Nanobody variants against a Halomicrobium output domain protein

The target is the halobacterial output domain-containing protein from Halomicrobium: MTTTSVKRHAQTPSLRVVDAVAAETDTDPTELTPLGTVIDADALDALVSSAGDLSVNFEYEGYRISIDSDDQLALEPLSEEI

The starting nanobody, numbered sequentially like the target, is: DVQLVESGGGLVQAGGSLRLSCAASGFTFSNYDMYWGRQAPGKGREWVSGIFANESATAYAKSVKGRFTISRDNAKNTLYLQMNNLKPEDTALYYCARVDYYDGDNDYWGQGTQVTVSS

Here is the predicted structure of the unmutated complex.
Amino acid sequence: MTTTSVKRHAQTPSLRVVDAVAAETDTDPTELTPLGTVIDADALDALVSSAGDLSVNFEYEGYRISIDSDDQLALEPLSEEI
Amino acid sequence: DVQLVESGGGLVQAGGSLRLSCAASGFTFSNYDMYWGRQAPGKGREWVSGIFANESATAYAKSVKGRFTISRDNAKNTLYLQMNNLKPEDTALYYCARVDYYDGDNDYWGQGTQVTVSS
């Protein structure tokens, strides 16, 4: 029985951001600020998924988030004190 | 009616800077995502940079990331594009646009402002 490809990139860009921040801070995702209060999550998902070579940048949970159409995701702390 | 009027273009040497403005009228500016596009001679239109309605997010084509900065002033109904370290390949007609639908191509856009970068 052959299993076809699973949705290895099935997480939306918005879900990937939340999961990455939760992992980086060792925090339960439900305790983070809801991403939808910071950025239109549906717009983020649509732009990253449908646009060509671009990157989206915004601030969330004390990080500068950078995500692009090649599934690259970077978190940079905003605070220089750390 | 929706009107978008671009300004701030001109002739500049490579490595130089320009700041483009887009004055918007005829709609509630603060409710819409906006973007800049450009069209070089003999080429199709290219998406350059976008900004969300609440200013919480920006997006850039990889060719301009780190050199261009999009911003908006919702109180003045104005969209901006700060262009630094300009290159001859940035030469194009630059236009601003209002996004109406995420999956549609029914954007409104202005007539544009010419940017010419000499080497």

All structures and effects on binding here are computed estimates, presumably reasonable but never measured.

Problem: The binder's A59, in CDR2, rests against target V56. Does A59L make the nanobody a weaker binder in the prediction?

Solution: Yes, a far weaker one, with no reliable placement on the target. Leucine may be hard to accommodate in this version of the interface. The starting design remains the incumbent, the best design so far.

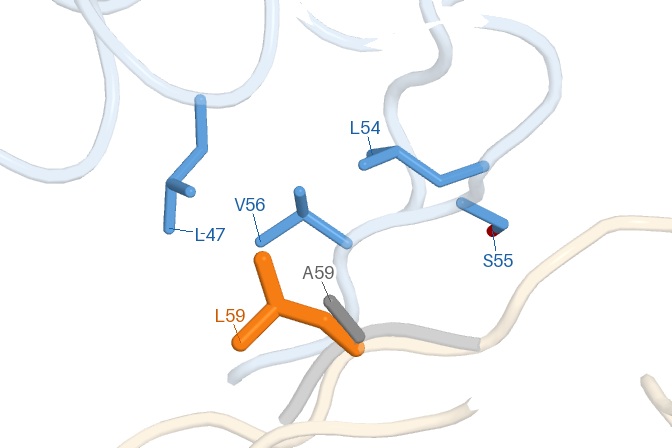
A59L is shown with target L47, L54, S55 and V56, with the old side chain gray, the new one orange and target residues blue. The close-ups each come from a single predicted structure, whose polar contacts are dashed; the text counts only contacts that most of the models share.

Problem: The binder's Y102, in CDR3, has no consistent contact with the target. Does Y102S leave predicted binding intact?

Solution: Yes, essentially untouched. Serine finds no partner either, so the ring seems dispensable in this design. The incumbent stays.

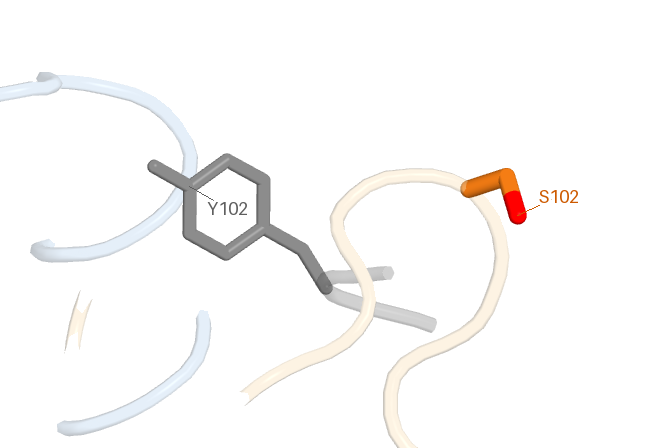
Y102S is shown with the old binder overlaid on the new pose and no target residue close enough to draw.

Problem: Is there any predicted binding penalty from Y102A, which trims the same unengaged binder tyrosine to a methyl group?

Solution: None, and no bonus either. Alanine also forms no lasting contact, which probably explains the tie, and it is not adopted.

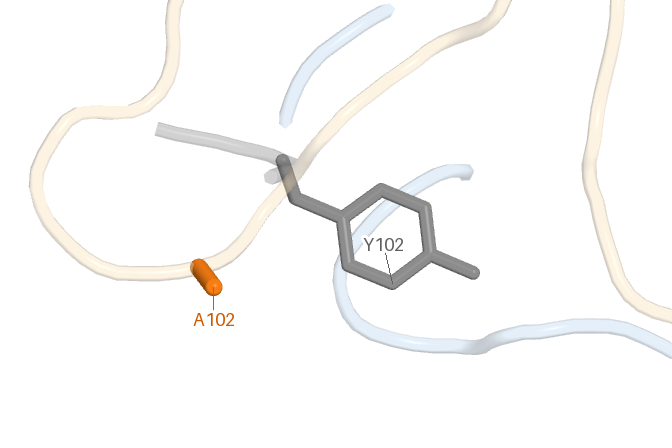
Y102A is shown with the old binder overlaid on the new pose and no target residue in range.

Problem: The binder's T58, in CDR2, shares a backbone-to-backbone hydrogen bond with target strand residue N57. With T58Y, is the binder expected to become less sticky?

Solution: No, about equally sticky. Tyrosine keeps that bond, lies against target N57 and hydrogen-bonds to target R64. These additions bring no clear advantage, so the incumbent keeps threonine.

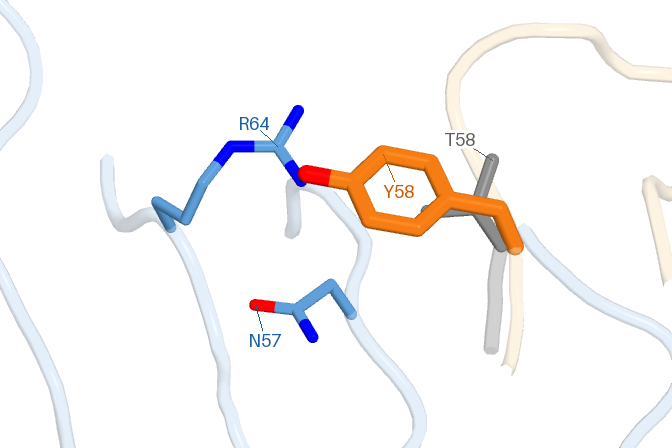
T58Y is shown with target N57 and R64.

Problem: The binder's S56, in CDR2, hydrogen-bonds to the backbone of target V38. Would swapping in S56K be an upgrade for predicted binding?

Solution: No, more of a wash. Lysine gives up the bond and only grazes target V38, N57, F58 and E59. Attraction to the acidic E59 might offset the loss. Serine stays.

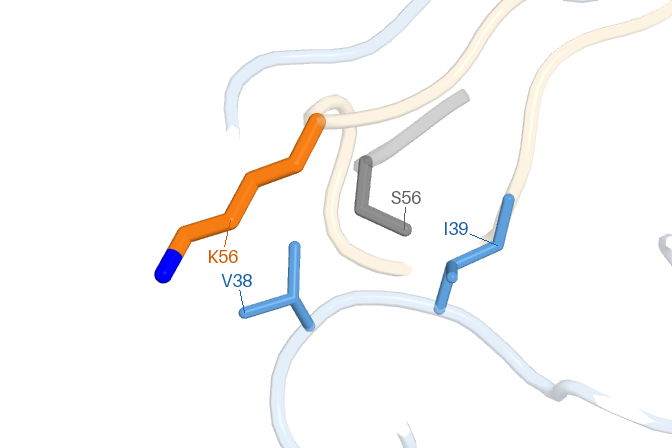
S56K is shown with target V38 and I39.

Problem: Y102V puts a branched aliphatic side chain in place of the binder's unengaged tyrosine. Is modelled binding tighter or looser?

Solution: Neither, really. Like serine and alanine, valine makes no regular contact, suggesting that this position lies outside the present interface. The incumbent is unchanged.

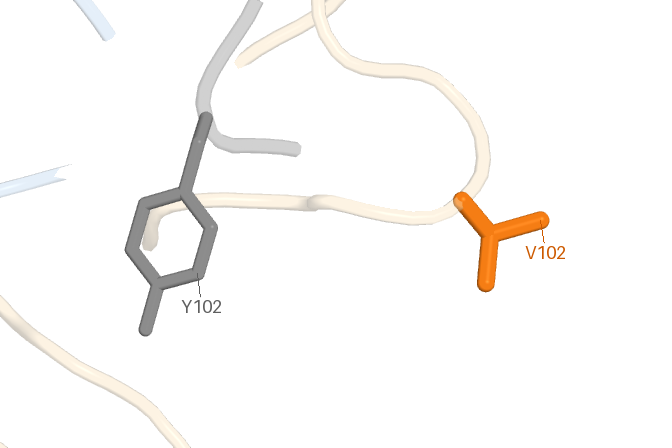
Y102V is shown with the old binder overlaid on the new pose and no target residue nearby.

Problem: T58A shortens the binder residue whose backbone pairs with target N57. Does it make for a weaker predicted binder?

Solution: Yes, much weaker, with no dependable pose, so threonine stays. Alanine can form the same backbone bond, and the contacts do not explain the drop. One possibility is that it favors a strand conformation less than threonine or tyrosine does.

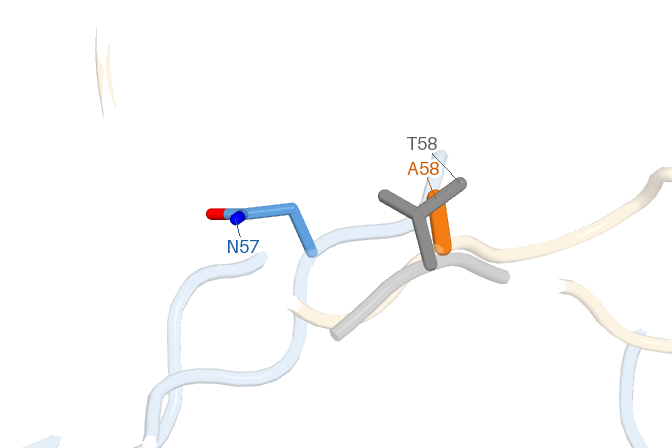
T58A is shown with target N57.

Problem: The binder's Y101, in CDR3, has no settled contact with the target. Does Y101F leave predicted binding intact?

Solution: Yes, and it improves it greatly. Phenylalanine nestles against target helix residues A43, A46 and L47, probably because a ring without a hydroxyl is easier to bury on this nonpolar patch. Binder Y35 now meets target L47 and binder F52 meets target V56, while binder K62 loses its backbone bond to target D53. This variant becomes the incumbent.

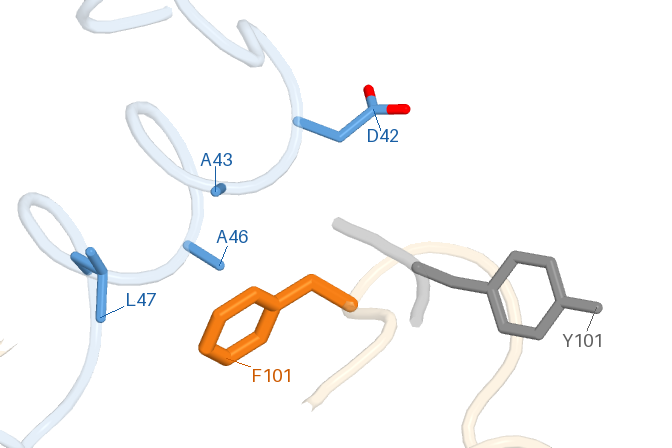
Y101F is shown with target D42, A43, A46 and L47, with the old binder overlaid on the new pose.

Problem: The binder's A59 now sits against target L54 and V56. Is there any predicted binding penalty from A59M?

Solution: Yes, a heavy one, and no convincing complex emerges. As with leucine, the surrounding binder may not accommodate the extra bulk in its present form. The incumbent keeps alanine.

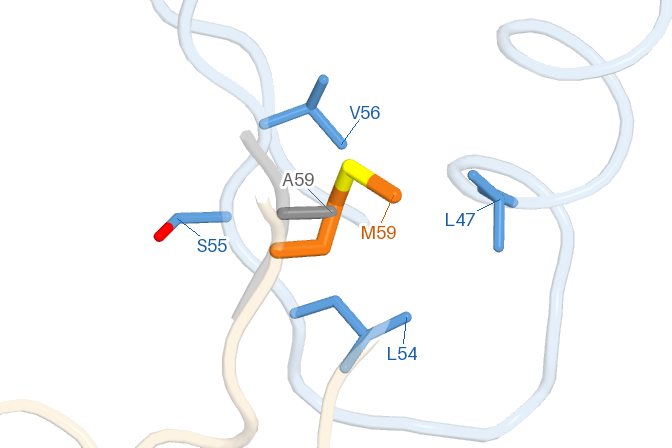
A59M is shown with target L47, L54, S55 and V56.

Problem: With F101 beside it, the binder's Y102 lightly brushes target D42. With Y102A, is this binder expected to become less sticky?

Solution: Yes, far less sticky. Alanine has no stable contact and binder Y35 leaves target L47, although binder W47 reaches that leucine and binder K62 regains its backbone bond to target D53. The tyrosine, dispensable earlier, may now support the arrangement of CDR3 around F101. It is retained.

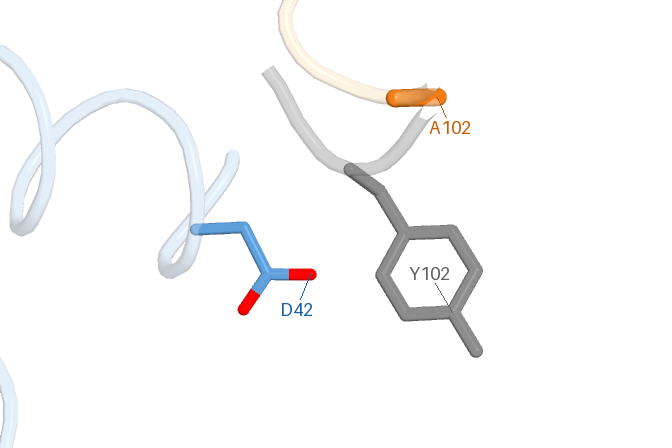
Y102A is shown with target D42.

Problem: The binder's A53, in CDR2, makes no sustained target contact. Suppose it is swapped, giving A53V. Would that be an upgrade for computed binding?

Solution: Yes, an upgrade. Valine does not engage the target either, and binder F52 loses touch with target A43, so the contacts leave the gain unexplained. The branched side chain might steady the loop. A53V joins Y101F in the incumbent.

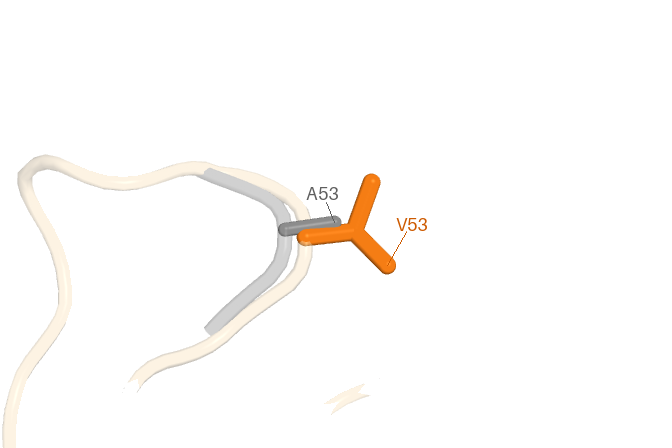
A53V is shown with no target residue close enough to draw.

Problem: The binder's T58 still pairs its backbone with target N57. Is predicted binding tighter or looser after T58Q?

Solution: Neither, really. Glutamine preserves the backbone bond and adds nothing, consistent with a position that mainly serves strand pairing. The incumbent stands.

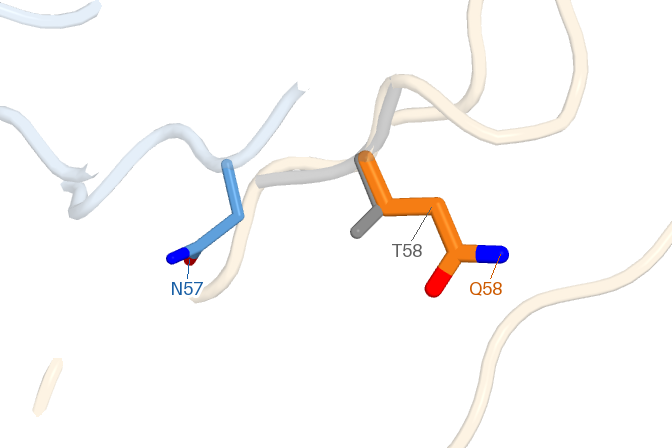
T58Q is shown with target N57.

Problem: The binder's F101 covers target A43, A46 and L47. Does F101G make the nanobody a weaker binder in the prediction?

Solution: Yes, a weaker binder. Glycine loses those contacts, and binder Y35 parts from target L47. Binder Y102 reaches target A43, binder K62 leans on target D68, and binder S56 gains a backbone hydrogen bond to target R64, but these apparently cannot replace the buried ring. F101 stays.

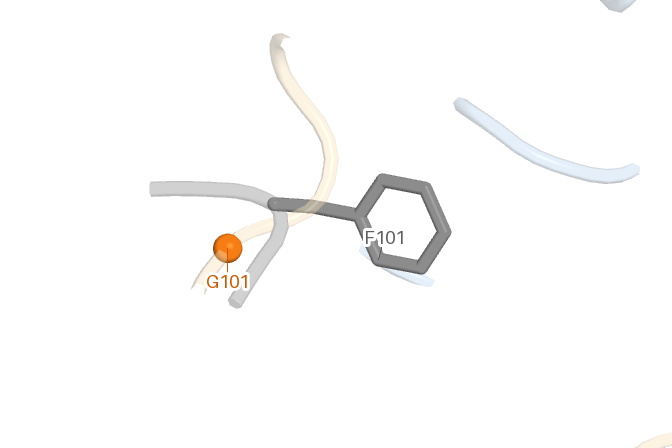
F101G is shown with the old binder overlaid on the new pose and no target residue in range.

Problem: In the incumbent carrying A53V/Y101F, binder A59 touches target V56. Does A59M leave predicted binding intact here?

Solution: Yes, and it improves it. Methionine spans target L47, L54 and V56, while binder F52 gives up target L47 and binder K62 settles against target D68. The flexible side chain plausibly fills nonpolar space between helix and strand. Only A53V distinguishes this variant from the earlier, unfavorable A59M, so the benefit appears to depend on valine, though the contacts do not show how. This is the new incumbent.

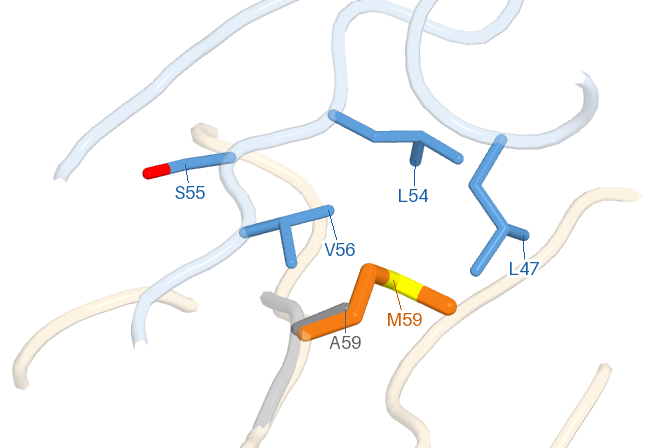
A59M is shown with target L47, L54, S55 and V56.

Problem: The binder's F52, in CDR2, presses against target I39 and V56. Is there any predicted binding penalty from F52N?

Solution: Yes, a large one, and the binder can no longer be placed with confidence. A small polar amide is probably a poor substitute for a ring against these aliphatic side chains. Phenylalanine is kept.

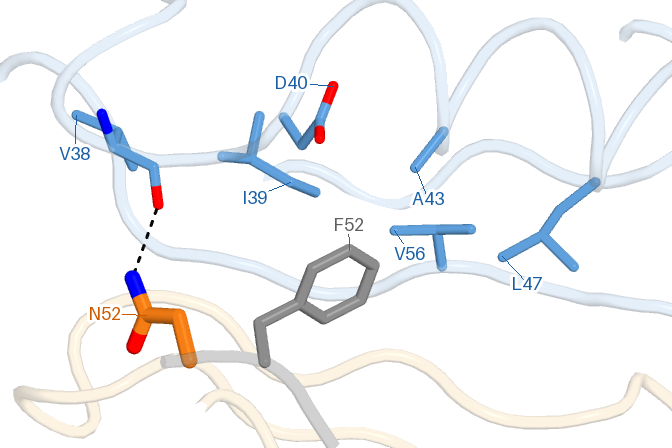
F52N is shown with target V38, I39, D40, A43, L47 and V56.

Problem: T58P places proline where the binder's backbone bonds to target N57. Is the binder expected to become less sticky?

Solution: Yes, far less sticky, with no trustworthy pose. Proline lacks an amide hydrogen and restricts the backbone, which likely disrupts the strand pairing. The incumbent keeps threonine.

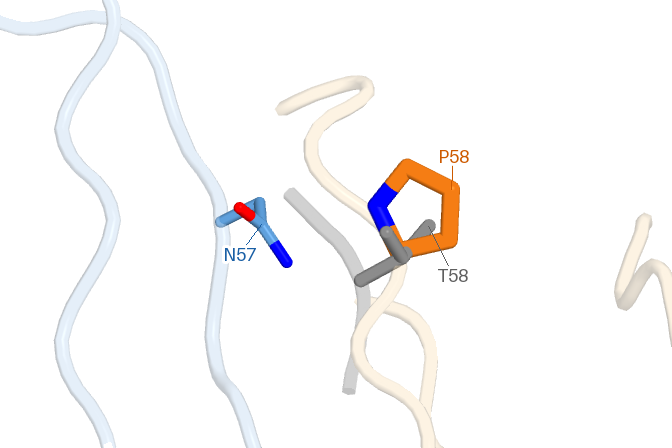
T58P is shown with target N57, with the variant overlaid on the earlier design's pose.

The best design overall carries A53V/A59M/Y101F and is predicted to bind far better than the start: DVQLVESGGGLVQAGGSLRLSCAASGFTFSNYDMYWGRQAPGKGREWVSGIFVNESATMYAKSVKGRFTISRDNAKNTLYLQMNNLKPEDTALYYCARVDFYDGDNDYWGQGTQVTVSS

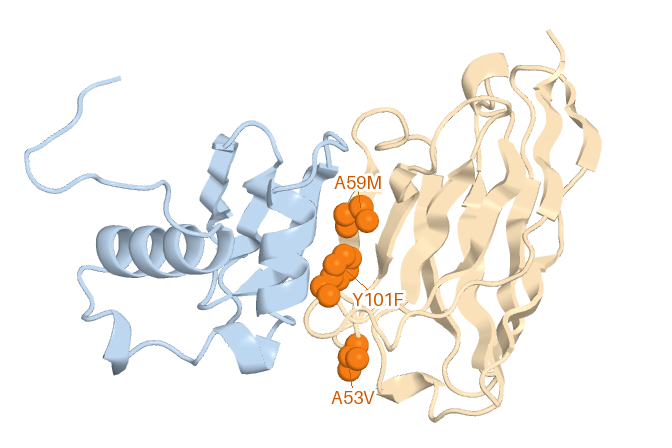
The whole final complex is shown with the target pale blue, the binder pale orange and the side chains of A53V/A59M/Y101F as orange spheres.

The predictions favor a binder that pairs with the target's strand and covers the nonpolar surface beside it. Binder T58 and Y60 make backbone bonds to target N57 and S55. Position 58 accepts threonine, tyrosine or glutamine in the designs tested, while alanine and proline are best avoided. Binder K62 offers positive charge to target D53, D68 and D70, and binder K65 hydrogen-bonds to target S55, although no variant tests either lysine.

On the nonpolar surface, the predictions favor phenylalanine at binder position 52, against target I39 and V56, and at binder position 101, against target A43, A46 and L47. Asparagine at the former, and tyrosine or glycine at the latter, fare worse. Binder Y35 and W47 add cover over target L47 and L54.

Other preferences depend on context. Once F101 is present, binder Y102 is worth keeping beside target D42. Methionine at binder position 59 is favored together with valine at 53, but without that valine, both methionine and leucine are predicted to be very costly.